# Side-chain preferences of a nanobody against a TfoX N-terminal domain protein

## The starting design and its pose

The starting design was a nanobody that lay across a largely helical face of its target, a TfoX N-terminal domain-containing protein from Actinomycetes. All structures and binding outcomes described here were predicted by computer, and none was measured.

Target sequence: MTAPDSDARALLASRIRALLTTQPNVRERTMFGGVSFMVDERMAVAAGRDGDLLVRTNPDDYQAHLERGAVQAEMGNNRPMGRGWLKVPAAALASESELGFWLEIGLQSGSLRD

Starting nanobody: QVQLVETGGGLVQAGGSLRLSCAASGRISRFRYMAWFRQAPGTEREFVALIFLNGITIYADSVKGRFVISRDNDKNMAYLQMNSLKSEDTAIYYCGASEELRGPLLVRPEGYDYWGQGTQVTVSS

Residues are numbered sequentially along each chain, not by an antibody scheme. In CDR2, Phe52 rested on target Gly100, Phe101 and Glu104, while Asn54, Ile56 and Ile58 met target Gln23, Leu20 and Glu96, respectively. In CDR3, Leu101 and Pro104 both lay against target Phe101. Arg32 of CDR1 formed a salt bridge with target Glu104.

Each variant carried mutations in the nanobody and was compared with the incumbent, the best design up to that point. Mutations were carried forward only when a variant became the incumbent.

## CDR3 around target Phe101

G103I+L105H altered a glycine that grazed target Arg68 and Phe101 and a leucine with no persistent contact. The pair was predicted to weaken binding. The variant could not be placed reliably, which left the cause unresolved.

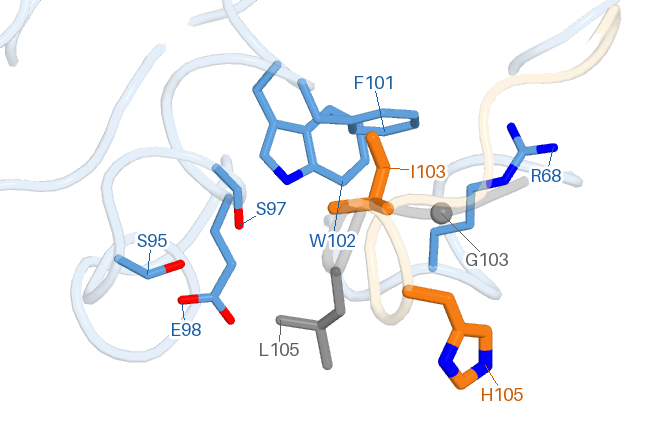
G103I+L105H on the earlier pose near target Arg68, Glu98 and Phe101, with old side chains gray, new ones orange and target residues blue. Throughout, dashed lines are the polar contacts of just the one model drawn; the description keeps to bonds found in a majority of the models.

L101Y+G103H changed the same glycine together with Leu101, which packed against target Phe101 and Ile105 and made a backbone hydrogen bond with Arg68. This variant was predicted to strengthen binding greatly and became the incumbent. Tyr101 kept those contacts and added hydrogen bonds to target Glu104 and Gln108, while His103 settled against target Arg68, Glu98 and Phe101. CDR2 also gained hydrogen bonds to target Glu104, although the Arg32 salt bridge was lost. Rings bearing polar atoms plausibly suited this mixed aromatic and charged surface, but their separate contributions could not be read from this variant.

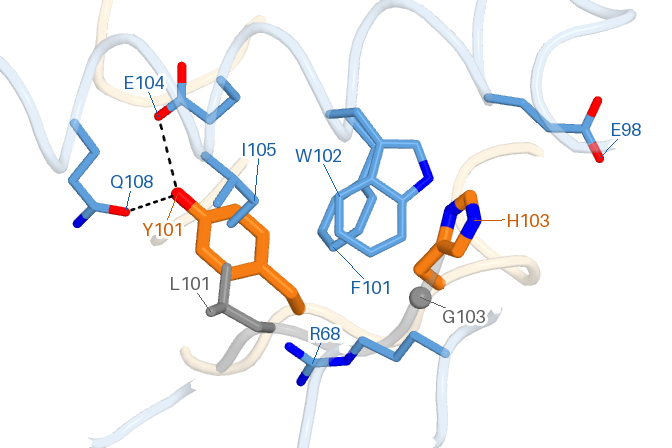
L101Y+G103H with target Arg68, Glu98, Phe101, Glu104 and Gln108.

H103W+L106F enlarged the new histidine and a leucine that also leaned on target Phe101. The combination was predicted to be neutral. Trp103 still reached target Arg68 and Phe101, though not Glu98, and Phe106 kept the leucine's contact. The site apparently accommodated larger rings without rewarding them.

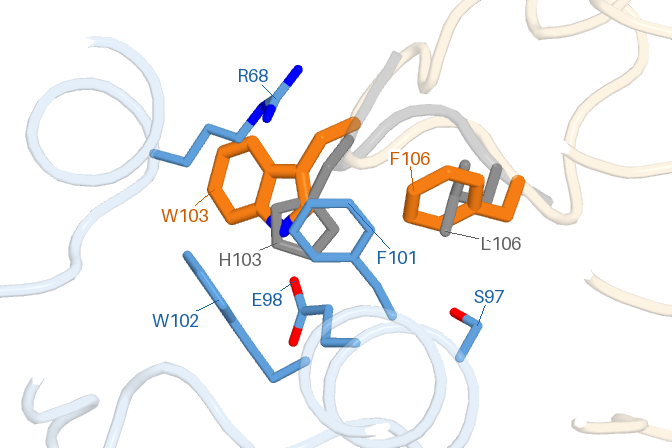
H103W+L106F with target Arg68, Glu98 and Phe101.

H103N replaced the ring lying against target Arg68, Glu98 and Phe101 with a small amide. Binding was predicted to weaken sharply. Asn103 touched only target Phe101, suggesting that polarity could not substitute for the reach and flat face of histidine.

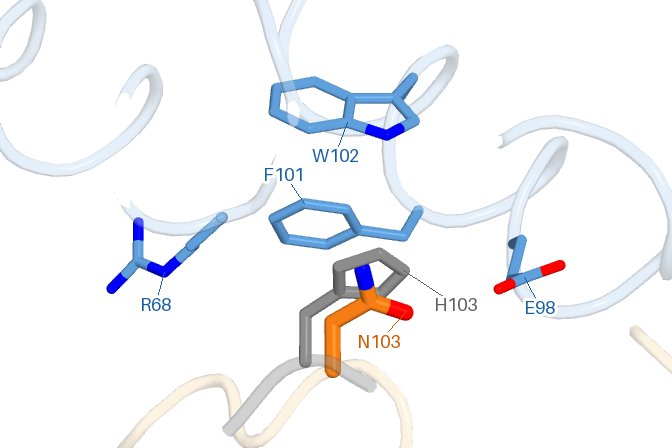
H103N with target Arg68, Glu98 and Phe101.

## CDR2 and CDR3 around target Glu104

G55T added a side chain at a CDR2 glycine that only brushed target Thr22 and Gln23. It was predicted to be strongly deleterious. Thr55 formed hydrogen bonds with target Gln23, but binder Tyr101 lost its hold on target Glu104. Glycine permits backbone angles that threonine resists, so a strained turn may have shifted the wider interface.

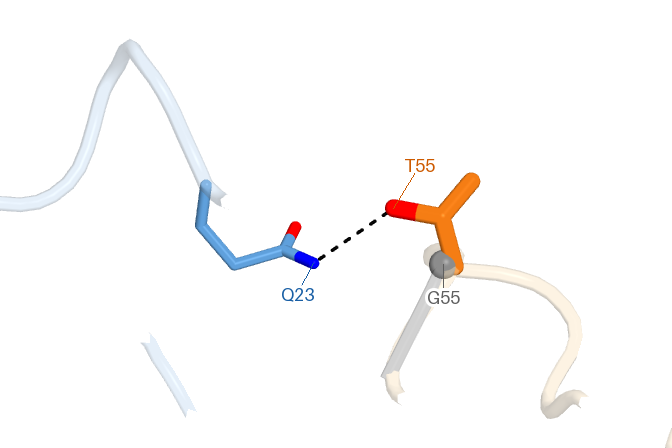
G55T beside target Gln23.

Y101L restored the original leucine in place of the tyrosine that hydrogen-bonded to target Arg68, Glu104 and Gln108 and packed against Phe101 and Ile105. The reversion was predicted to weaken binding substantially. Leu101 retained only target Phe101, and new interactions from binder Arg32 and Lys64 did not compensate. This isolated the value of tyrosine, probably both its ring and its hydroxyl, when His103 was present.

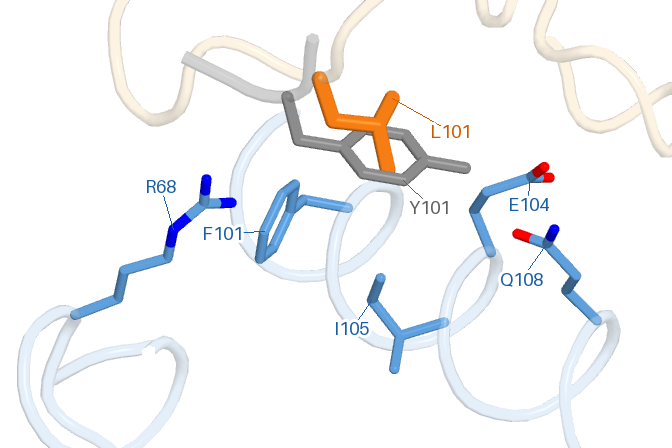
Y101L with target Arg68, Phe101, Glu104 and Gln108.

F52R+Y101W exchanged the binder's phenylalanine over target Gly100 and its tyrosine reaching Gln108, both of which lay against target Phe101 and Glu104. Together they were predicted to be highly deleterious, and no dependable pose emerged. Burying a charge at position 52 or losing the hydroxyl at 101 could each have been responsible.

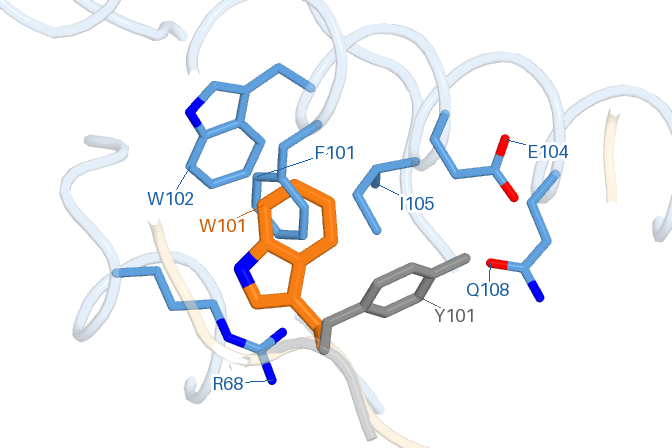
Y101W on the earlier pose, with target Phe101, Glu104 and Gln108.

N54H+I56S concerned CDR2, where Asn54 hydrogen-bonded to target Gln23 and Glu104, and Ile56 sat among target Leu20, Leu103, Glu104 and Leu107. Here binding was predicted to weaken severely. With the binding mode uncertain, crowding by histidine and poor coverage of the leucines by serine were only possible explanations.

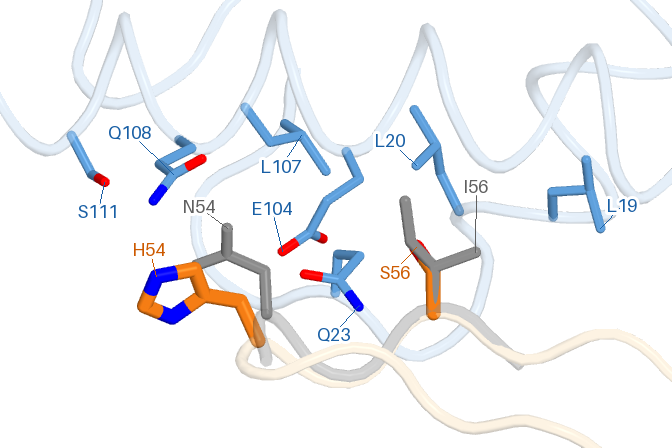
N54H+I56S on the earlier pose, with target Leu20, Gln23, Glu104 and Leu107.

F52Y+Y101L added a hydroxyl to the ring on target Gly100, Phe101 and Glu104, and removed the tyrosine bonded to Glu104 and Gln108. This pairing was predicted to be very deleterious. Y101L alone had been costly but still gave a defined complex, whereas this variant did not. That hinted at little room for a hydroxyl at position 52.

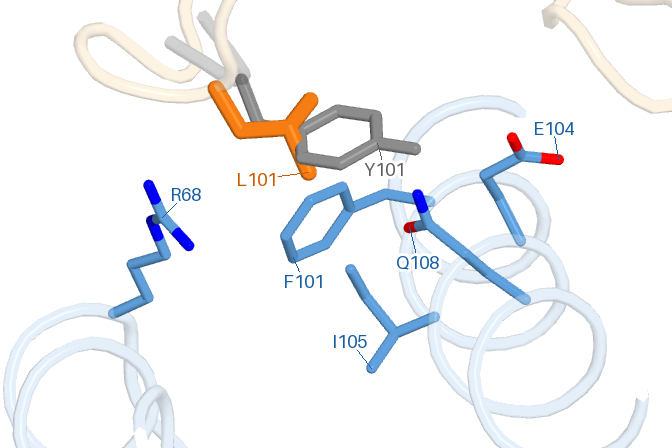
Y101L on the earlier pose, with target Arg68, Phe101, Glu104 and Gln108.

## The central patch and its margins

H103Q put a flexible amide where histidine met target Arg68, Glu98 and Phe101. It was predicted to weaken binding, though less than asparagine had. Gln103 reached target Glu98 and Phe101 but missed Arg68. Its length seemed to recover part of the histidine's role, with a ring still better suited to lying against the arginine.

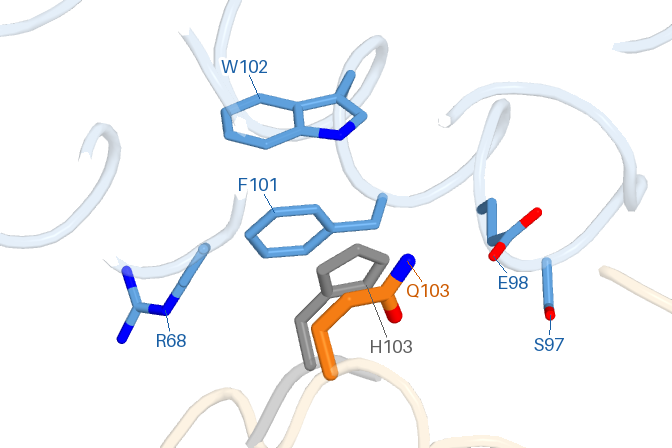
H103Q with target Arg68, Glu98 and Phe101.

T57F introduced a ring at a CDR2 threonine that had only glancing contact with target Leu19. The mutation was predicted to be deleterious. Phe57 reached target Thr22 and binder Gly55 bonded to Gln23, while binder Ile58 lost contact with target Leu19. The gains at the rim may have displaced better packing, although the contacts gave no firm explanation.

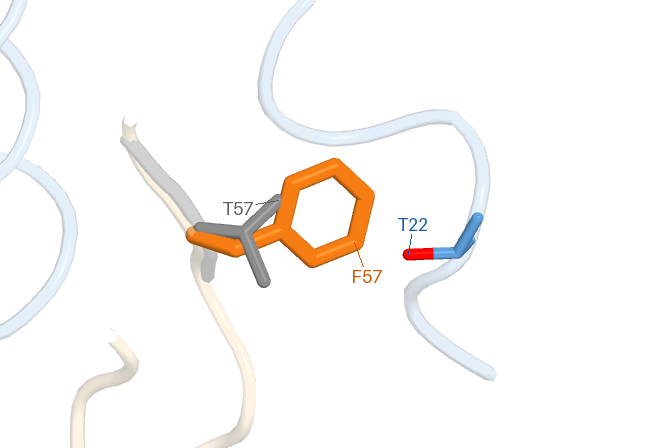
T57F beside target Thr22.

Y101I substituted a branched aliphatic side chain for the tyrosine spanning target Phe101, Ile105, Glu104 and Gln108. Binding was predicted to weaken drastically, and the nanobody had no well-defined placement. As with leucine, hydrophobic bulk without a ring or hydroxyl appeared insufficient.

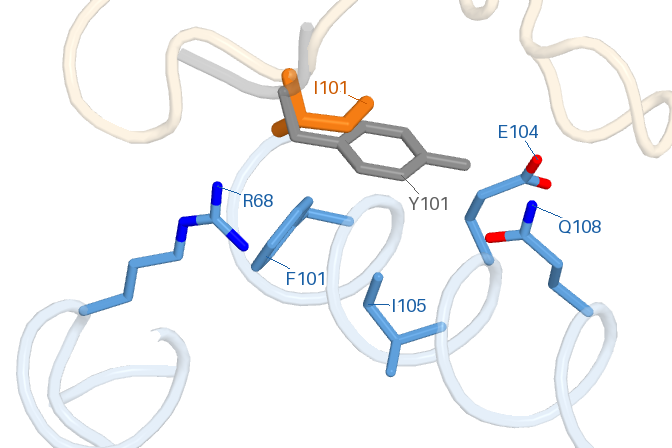
Y101I on the earlier pose, with target Phe101, Glu104, Ile105 and Gln108.

N54T shortened the CDR2 residue that made backbone hydrogen bonds with target Gln23 and Glu104 and a side-chain bond with Glu104. Predicted to strengthen binding, this variant became the incumbent. Thr54 preserved the bonds and added packing against target Leu107 and Gln108. A compact hydroxyl side chain probably satisfied the glutamate while fitting closer to the helix.

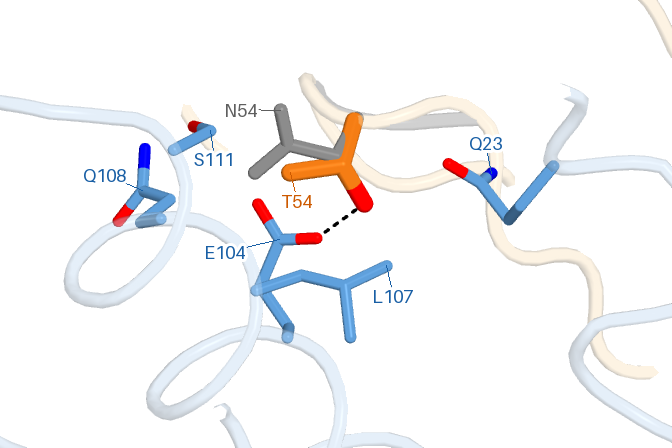
N54T with target Gln23, Glu104, Leu107 and Gln108.

I56F+H103V enlarged the isoleucine among target Leu20, Leu103, Glu104 and Leu107 and shrank the histidine beside Arg68, Glu98 and Phe101. The variant was predicted to be markedly deleterious. Phe56 spread onto target Leu19, Gln23 and Gly100, but binder Leu53 and Thr54 lost backbone hydrogen bonds, and Val103 fell short of target Arg68. Either a wedged CDR2 or the missing CDR3 ring could have outweighed the broader contact.

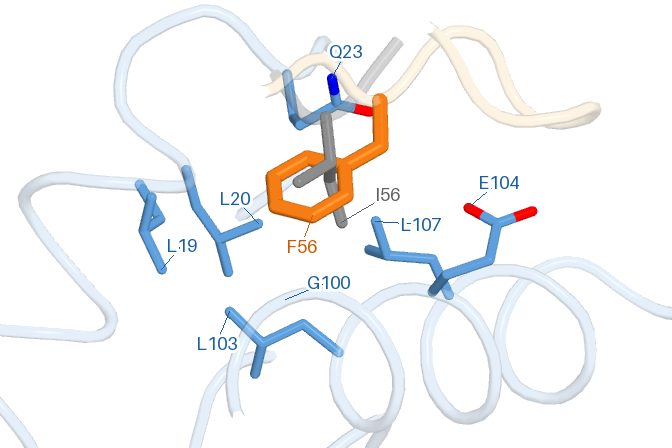
I56F with target Leu19, Leu20, Gln23, Leu103 and Leu107.

T54S removed the methyl group from the threonine that bonded to target Gln23 and Glu104 and touched Leu107 and Gln108. The change was predicted to be neutral, so threonine stayed. Ser54 kept the hydrogen bonds and the Leu107 contact, although some nearby contacts lapsed. A small hydroxyl side chain thus seemed to matter more than the methyl.

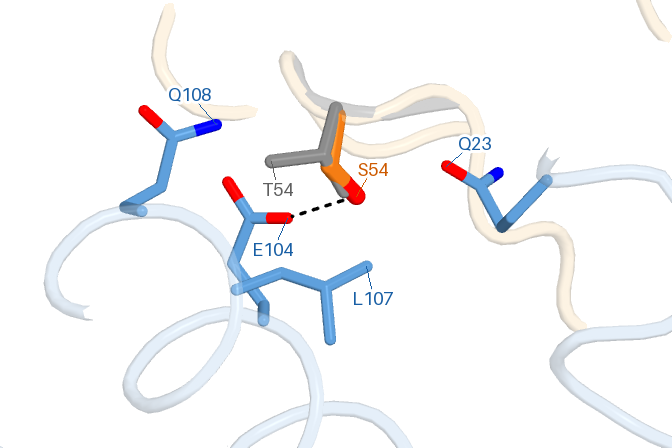
T54S with target Gln23, Glu104, Leu107 and Gln108.

I58L+Y101R changed the isoleucine resting on target Glu96 and Ser97 and the tyrosine between Phe101 and Gln108. These mutations were predicted to weaken binding. Leu58 kept the same partners. Arg101 retained the backbone bond with target Arg68 and formed a salt bridge with target Asp61, but gave up the tyrosine's other contacts. That exchange was the likelier cause, although it was not tested alone.

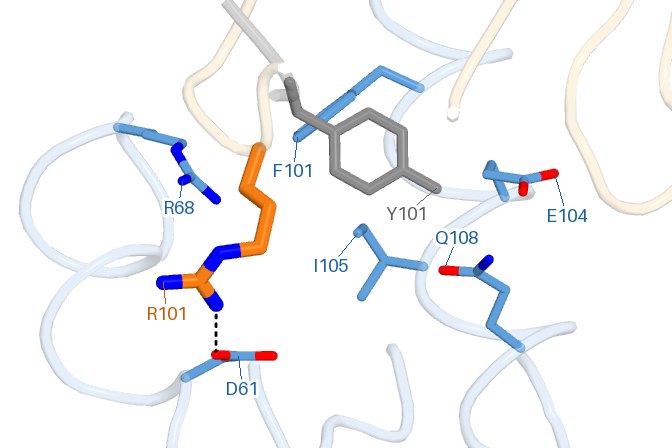
Y101R with target Asp61, Arg68, Phe101, Glu104 and Gln108.

Y59L replaced a CDR2 tyrosine that scarcely reached target Glu96. It was predicted to leave binding essentially unchanged. Leu59 made no lasting contact, consistent with a position outside the working interface.

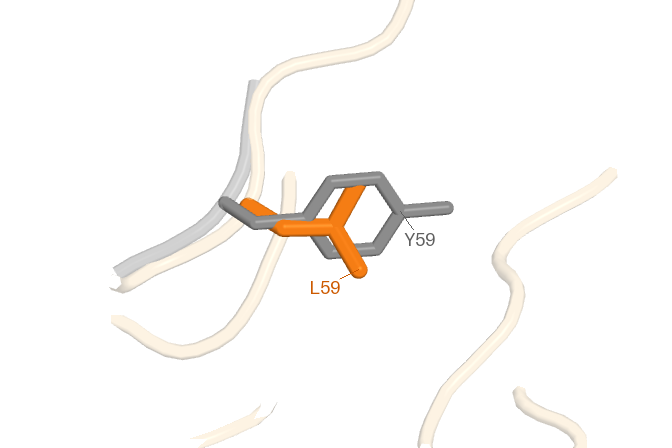
Y59L, with no target residue near enough to be drawn.

I28T+H103G combined a change at a CDR1 residue that lacked stable target contacts with removal of the ring against target Arg68, Glu98 and Phe101. Binding was predicted to weaken greatly. Thr28 remained out of contact, and Gly103 made only a backbone hydrogen bond with target Ser97. Binder Tyr101 lost its bonds to target Arg68 and Glu104, suggesting that the histidine had helped position it, though an indirect effect of I28T could not be excluded.

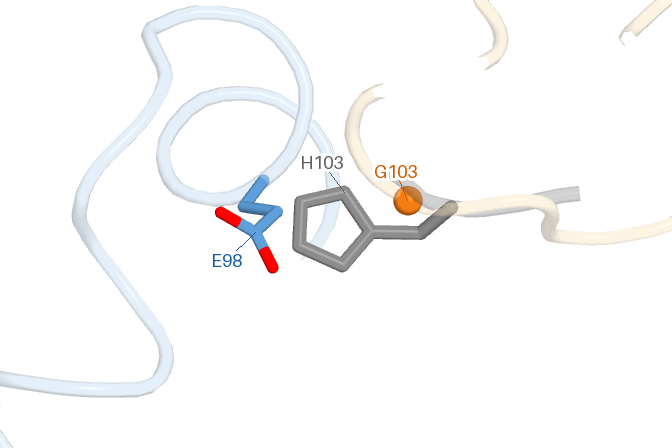
H103G near target Glu98, with the old binder laid onto the new pose.

## The resulting design

The best design overall carried N54T+L101Y+G103H. It had a confidently modelled interface and was predicted to bind far more strongly than the starting nanobody.

Final nanobody: QVQLVETGGGLVQAGGSLRLSCAASGRISRFRYMAWFRQAPGTEREFVALIFLTGITIYADSVKGRFVISRDNDKNMAYLQMNSLKSEDTAIYYCGASEEYRHPLLVRPEGYDYWGQGTQVTVSS

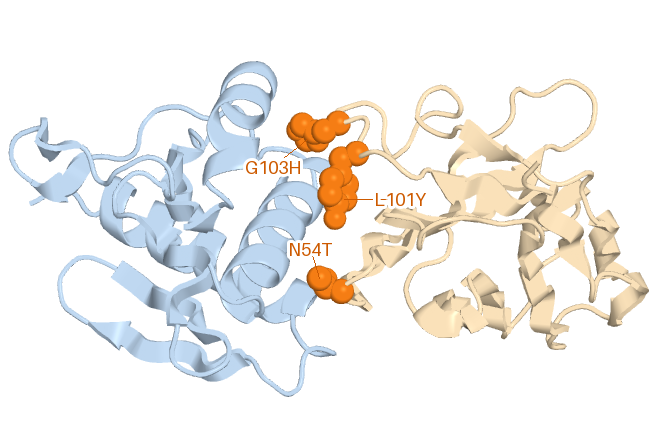
The final complex, with the target pale blue, the binder pale orange and side chains that differ from the start as orange spheres.

## What the target wants from a binder

The predictions favored an interface centred on target Phe101 and Glu104. Binder position 101 did best with tyrosine, which combined packing with hydrogen bonds to target Glu104 and Gln108. Position 103 favored a ring reaching target Arg68 and Phe101, as histidine did and as tryptophan did alongside L106F. Position 54 favored threonine or serine, bonded to target Glu104 and close to Leu107.

Around these, the best design kept Phe52 over target Gly100, Ile56 against the target's leucines, Ile58 by Glu96 and Leu106 on Phe101. None of these binder positions was mutated alone, so their requirements were less certain.

The predictions argued against aliphatic residues at binder position 101, amides or small residues at 103, threonine in place of Gly55 and phenylalanine at 57. New contacts at the rim were generally not worth losing the packing and hydrogen bonds around target Phe101 and Glu104.